Scientist: The starting design is this 67-residue minibinder: PERKIIEKAREIGRRLAAEGKTSVTVKFDVDGVKVPLIYLANGYAAAEIIVDGKQQEVIAFPYFNPQ

Its target is a helix-turn-helix transcriptional regulator from Halobacteria: MSDDDRDRTDTERYTEQVSPDDALEVFSDHEPRTASEIADALDVSRRTALNKLSELVERGDLRRKKVGGRAVVFWKPTSDE

Backbone model:
Amino acid sequence: MSDDDRDRTDTERYTEQVSPDDALEVFSDHEPRTASEIADALDVSRRTALNKLSELVERGDLRRKKVGGRAVVFWKPTSDE
Amino acid sequence: PERKIIEKAREIGRRLAAEGKTSVTVKFDVDGVKVPLIYLANGYAAAEIIVDGKQQEVIAFPYFNPQ
């Protein structure tokens, strides 16, 4: 007569539903974007967006550069196909 | 203020494009405020602006005729 409902109530970890490729798809052009913009587009936290963007930079799909004292932008490079 | 930043960036961006750089960071004085800006080789630029003296925002815009 005892059963433990492990199929409900648990909070799902939605960060598992966002991949680096999902973030890359936001860059449909070469416009530079911030991590906050990516977070908003994907409906995830800024930290999650930063994690995905950092993976894309390591893969070579994006470039990253600091603009001023703190602002960082990411963009798709246009060199060589 | 954003219009002034964009106009100034276009004036300088022609020279940077002639140099063939992949990205270059510069700073402007706009109404007495230093505005850091990056030019990208892809024809876009981004500037960091300060709102209300505390919040940083980024504006992105083409400085060449984008596609």

How does the binder sit?

Colleague: All structures and binding effects here are computed, not measured. The binder lays its strands against the target's loops and strands. Binder Leu40, Tyr44 and Ala60 gather around target Pro32, while binder Glu48 hydrogen-bonds to the backbone of the target's Gly69–Ala71 loop.

Scientist: Binder Leu37 and Ala46 graze target Val67, and Ala46 also brushes Pro32 and Val73. Say whether Leu37→Trp + Ala46→Leu raises predicted binding.

Colleague: It doesn't; it lowers it sharply, leaving no reliable pose. Added bulk may crowd the fit, though either substitution could be responsible.

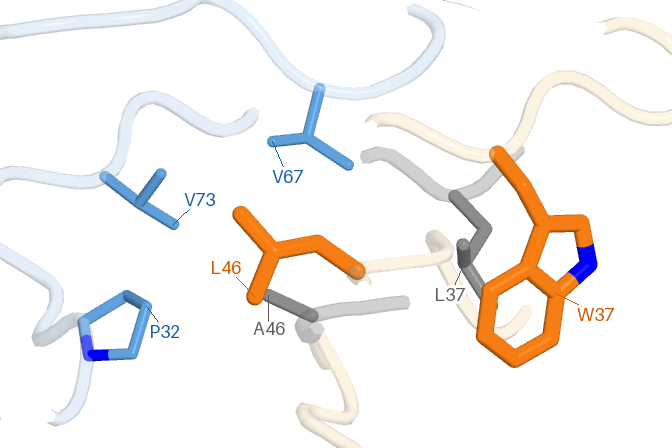
Leu37→Trp + Ala46→Leu, with old side chains gray, new ones orange, and target Pro32, Val67 and Val73 blue. Dashes in these pictures mark polar contacts in a single prediction; the description keeps to bonds found in a majority of the models.

Scientist: Binder Tyr44 rests on target His30, Glu31 and Pro32. With Tyr44→Val, should we expect improvement?

Colleague: No, expect a steep decline. No convincing complex forms, probably because valine cannot span the loop that the aromatic ring covers.

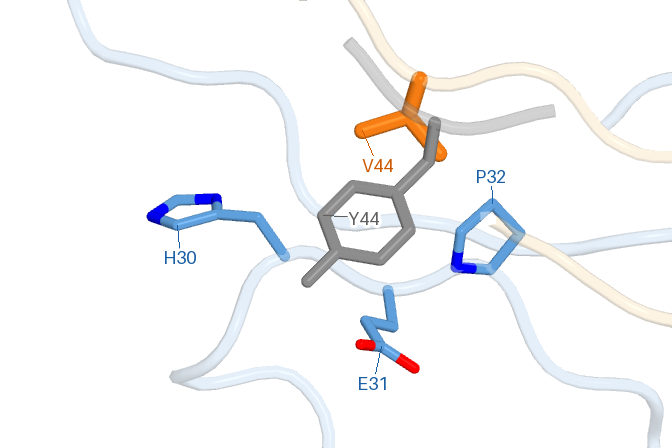
Tyr44→Val beside target His30, Glu31 and Pro32.

Scientist: Binder Leu40 touches target Pro32 and Trp75, and binder Glu48 holds the loop backbone. Tighter or looser after Leu40→His + Glu48→Ala?

Colleague: Much looser, by prediction, with no dependable pose. Losing hydrophobic packing, hydrogen bonds or both could explain it.

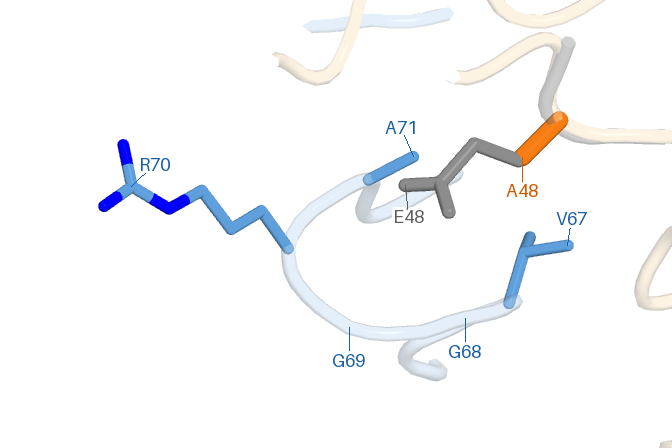
Glu48→Ala overlaid on the earlier pose, with target Val67 through Ala71.

Scientist: Binder Ile38 meets target Lys65 and Val67; binder Ala60 meets target Glu31 and Pro32. Would Ile38→Leu + Ala60→His hurt binding?

Colleague: No, it should help, actually. Leu38 keeps the same partners, while His60 adds hydrogen bonds to target Glu31, Glu37 and the Pro32 backbone. Histidine plausibly suits this acidic patch, though the two substitutions' effects aren't separated. This design becomes the current lead.

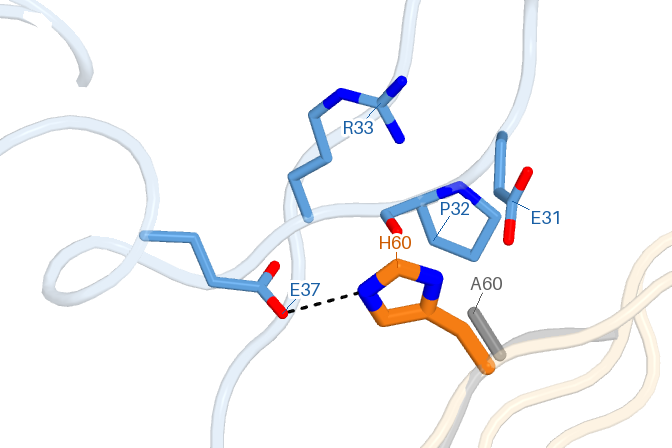
Ala60→His among target Glu31, Pro32, Arg33 and Glu37.

Scientist: Binder Gln56 leans on target Arg70. Is the Gln56→Met design a poorer binder than the current lead?

Colleague: No, it's predicted to be equivalent. Methionine also reaches target Ala71, apparently to little benefit, so glutamine stays.

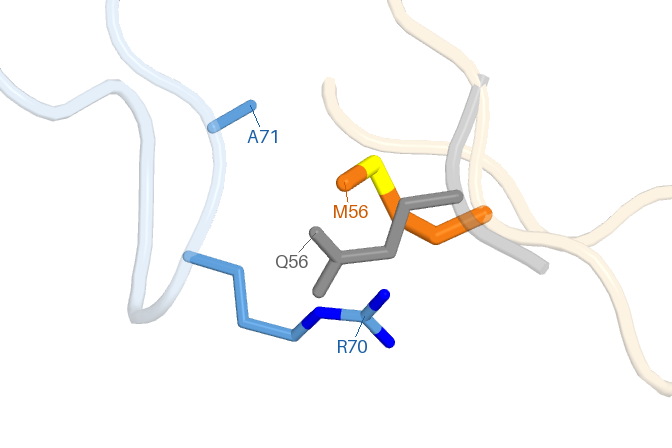
Gln56→Met near target Arg70 and Ala71.

Scientist: Binder Ser23 skims target Lys65, and binder Pro36 sits on target Gly68. Say whether Ser23→Asp + Pro36→Asp raises predicted binding.

Colleague: It does, and both join the current lead. Asp36 still meets Gly68, while Asp23 brushes target Arg63 and Lys65, suggesting charge attraction. Binder Thr25 and Glu48 gain hydrogen bonds to the target backbone at Val67 and Gly68 respectively, and binder Ala46 settles against target Val73. Neither substitution can be credited alone.

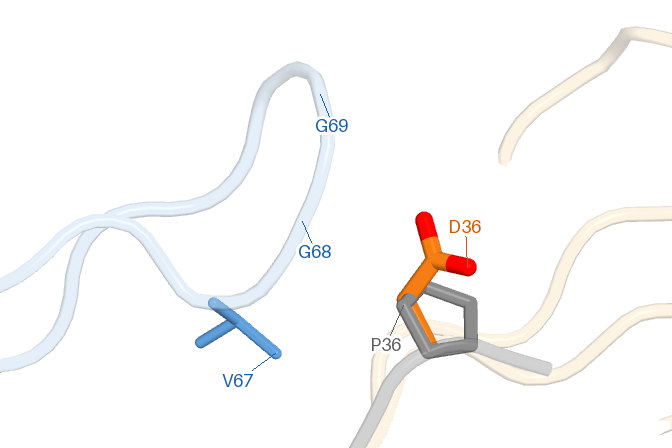
Pro36→Asp beside target Val67, Gly68 and Gly69.

Scientist: Binder Leu38 contacts target Lys65 and Val67; binder Glu48 bonds to the target's Gly68–Ala71 backbone. Should we expect improvement from Leu38→Phe + Glu48→Val?

Colleague: No, expect a large decline, with the binder's placement uncertain. Valine cannot make those hydrogen bonds, and phenylalanine may be too bulky.

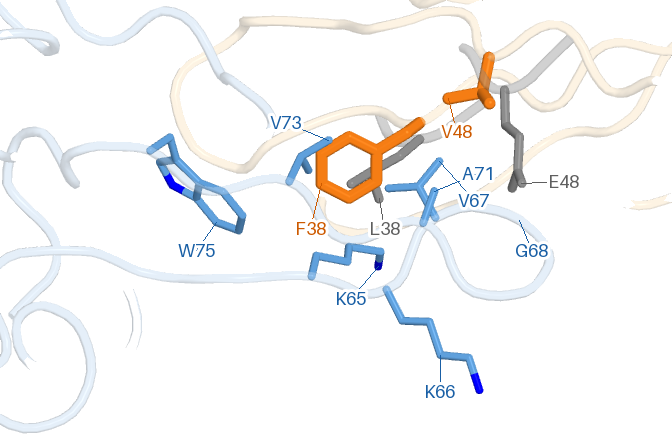
Leu38→Phe + Glu48→Val with target Lys65, Val67, Gly68 and Ala71.

Scientist: Binder Tyr44 covers target His30 through Pro32, and binder His60 bonds to target Glu31 and Glu37. Tighter or looser after Tyr44→Trp + His60→Asp?

Colleague: Far looser, as modelled. Trp44 keeps Glu31 and Pro32 but loses His30. Asp60 gives up the hydrogen bonds and puts negative charge beside both glutamates, so repulsion probably contributes.

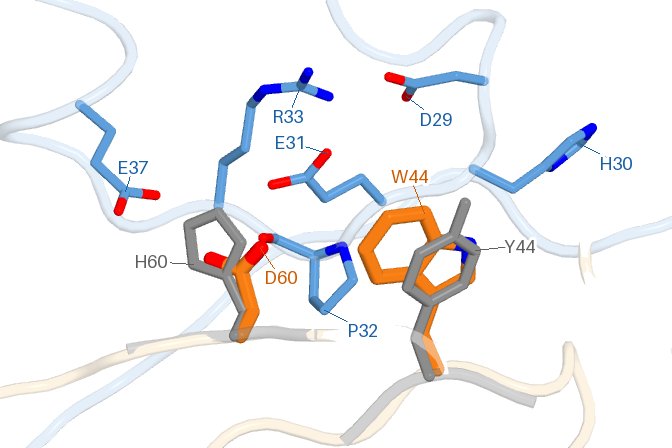
Tyr44→Trp + His60→Asp near target His30, Glu31, Pro32 and Glu37.

Scientist: Binder Leu40 nestles against target Pro32 and Trp75, and binder Val58 against target Thr34. Would Leu40→Met + Val58→Met hurt?

Colleague: Yes, it's predicted to hurt badly. No trustworthy pose emerges; perhaps a longer, more flexible side chain fits poorly at one or both sites.

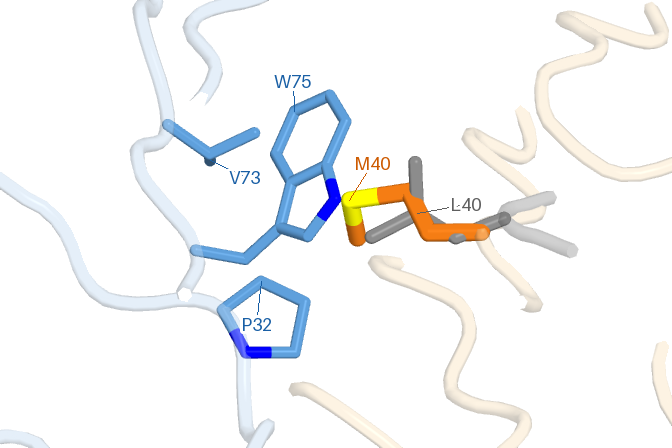
Leu40→Met beside target Pro32, Val73 and Trp75.

Scientist: Binder Leu38 lies on target Lys65 and Val67, and binder Ala46 on target Val73. Is Leu38→Ile + Ala46→Met a poorer binder than the current lead?

Colleague: Yes, predicted to be much poorer, without a credible pose. The starting design accommodates isoleucine, so crowding by methionine seems the likelier cause.

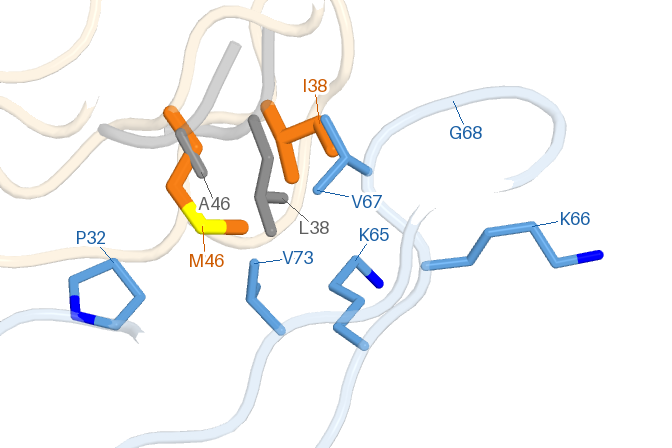
Leu38→Ile + Ala46→Met overlaid on the earlier pose, with target Lys65, Val67 and Val73.

Scientist: Besides its hydrogen bonds, binder Glu48 touches target Val67, Arg70 and Ala71. Say whether Glu48→Tyr raises predicted binding.

Colleague: It doesn't; it lowers it greatly. Tyrosine lies against target Val67 and Val73 without bonding to the loop. The binder shifts, and its Thr25 loses its hydrogen bond too, suggesting that glutamate anchors the pose.

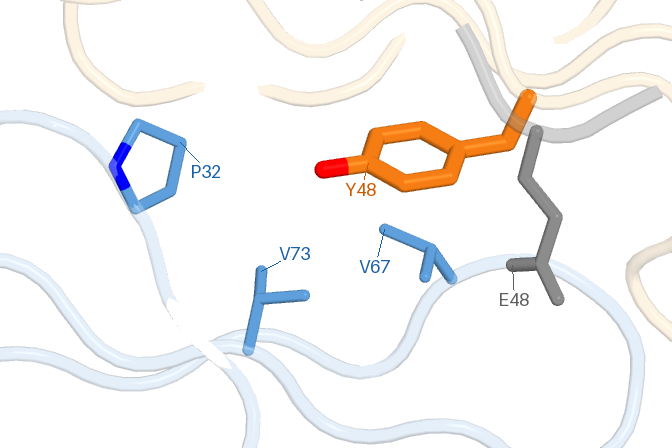
Glu48→Tyr near target Pro32, Val67 and Val73, with the old binder laid onto the new pose.

Scientist: Binder Leu37 has no consistent target contact in the current lead. With Leu37→Ala, should we expect improvement?

Colleague: Yes, improvement is expected, and this becomes the current lead. Alanine makes no lasting contact either, so the contacts don't explain the gain.

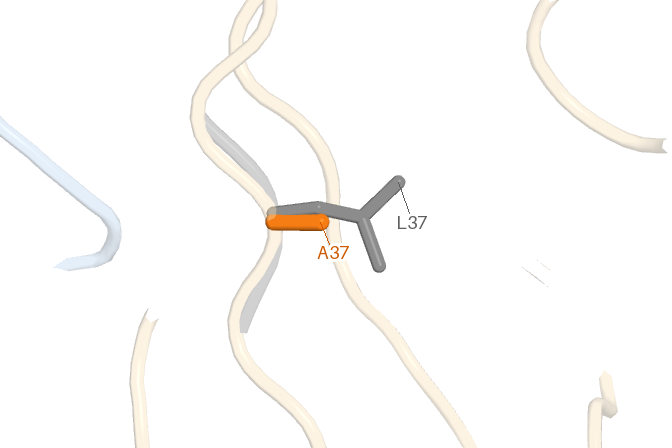
Leu37→Ala, with no target residue close enough to draw.

Scientist: Binder Tyr44 spans target His30 through Pro32; binder Glu48 now bonds to the target backbone at Gly68 and Ala71. Tighter or looser after Tyr44→Lys + Glu48→Ala?

Colleague: The prediction is much looser. Lys44 keeps those neighbours and forms a salt bridge with target Glu31, but binder His60 loses its bond to that residue. Ala48 merely touches target Val67. The new charge pair apparently cannot offset the lost hydrogen bonds.

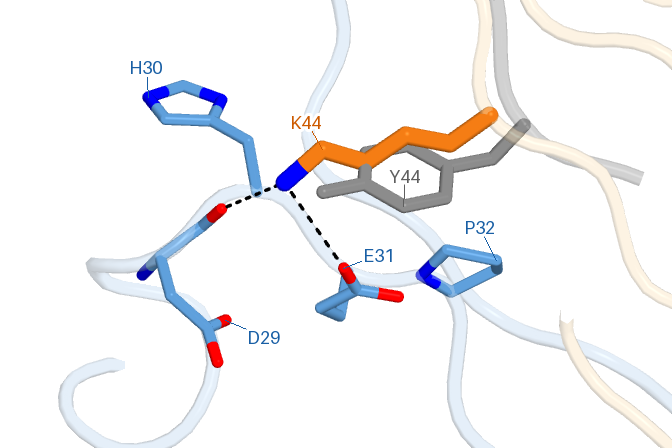
Tyr44→Lys beside target Asp29 through Pro32.

Scientist: Binder Leu40 and Tyr44 share target Pro32, with the leucine also on target Trp75. Would Leu40→Asp + Tyr44→Lys hurt?

Colleague: Yes, it should hurt severely, and no clear pose remains. Burying charges against those rings is probably costly.

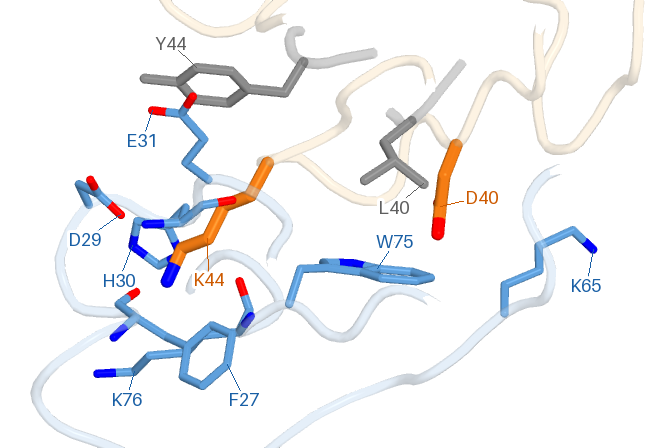
Leu40→Asp + Tyr44→Lys overlaid on the earlier pose, with target His30, Glu31 and Trp75.

Scientist: Binder Tyr44 lines the target's His30–Pro32 loop, and binder Ala46 meets target Val73. Is Tyr44→Arg + Ala46→Leu a poorer binder than the current lead?

Colleague: Yes, far poorer in the prediction. Arg44 forms a salt bridge with target Glu31 but leaves His30 and Pro32, while Leu46 touches target Pro32, Arg33 and Val73. Binder Thr25 and His60 lose hydrogen bonding, so the new side chains may unseat the sheet.

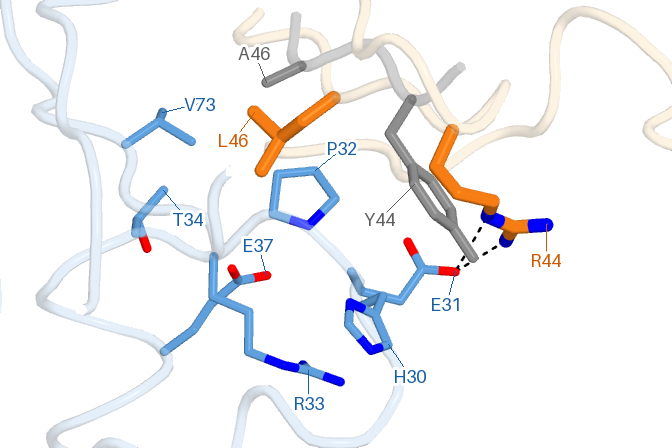
Tyr44→Arg + Ala46→Leu among target His30, Glu31, Pro32, Arg33 and Val73.

Scientist: Binder Asp36 touches target Gly68; binder Leu40 touches target Pro32 and Trp75. Say whether Asp36→Val + Leu40→Ile raises predicted binding.

Colleague: It doesn't; it lowers it. Both positions keep their partners, but binder Thr25 and Glu48 lose their bonds to the target backbone at Val67 and Gly68. Either substitution might alter how that loop is held.

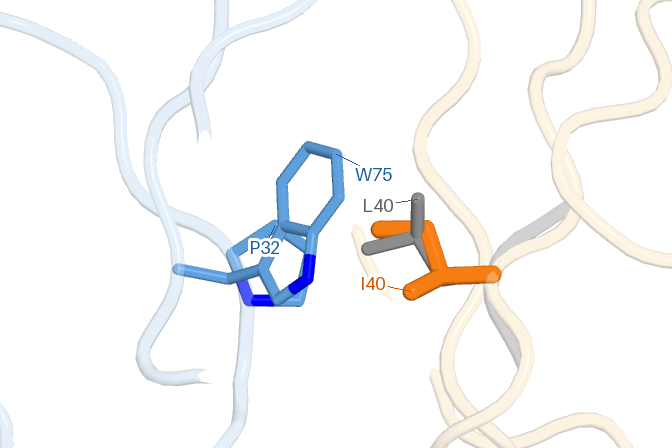
Leu40→Ile against target Pro32 and Trp75.

Scientist: Which design is best overall?

Colleague: The one carrying Ser23→Asp + Pro36→Asp + Leu37→Ala + Ile38→Leu + Ala60→His. Its interface is confidently modelled, and it is predicted to bind far better than the start: PERKIIEKAREIGRRLAAEGKTDVTVKFDVDGVKVDALYLANGYAAAEIIVDGKQQEVIHFPYFNPQ

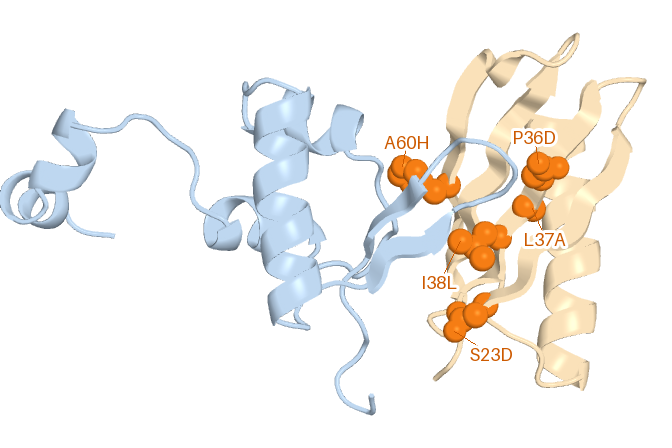
The final complex, with the target pale blue, the binder pale orange and side chains that differ from the start as orange spheres.

Scientist: What does this target want from a binder?

Colleague: The predictions most clearly favor binder Glu48, hydrogen-bonding to the target's Gly68–Ala71 loop, and binder Tyr44, covering target His30 through Pro32. They also prefer alanine to leucine at binder position 37, for unclear reasons.

Paired substitutions give less certain guidance. They favor leucine at binder positions 38 and 40, against target Val67 and Trp75 respectively, compact side chains at 46 and 58, histidine at 60 facing the target's glutamates, and aspartates at 23 and 36. They argue against bulk at 46, polar or charged residues at 40, negative charge at 60, and trading Tyr44's ring for a salt bridge.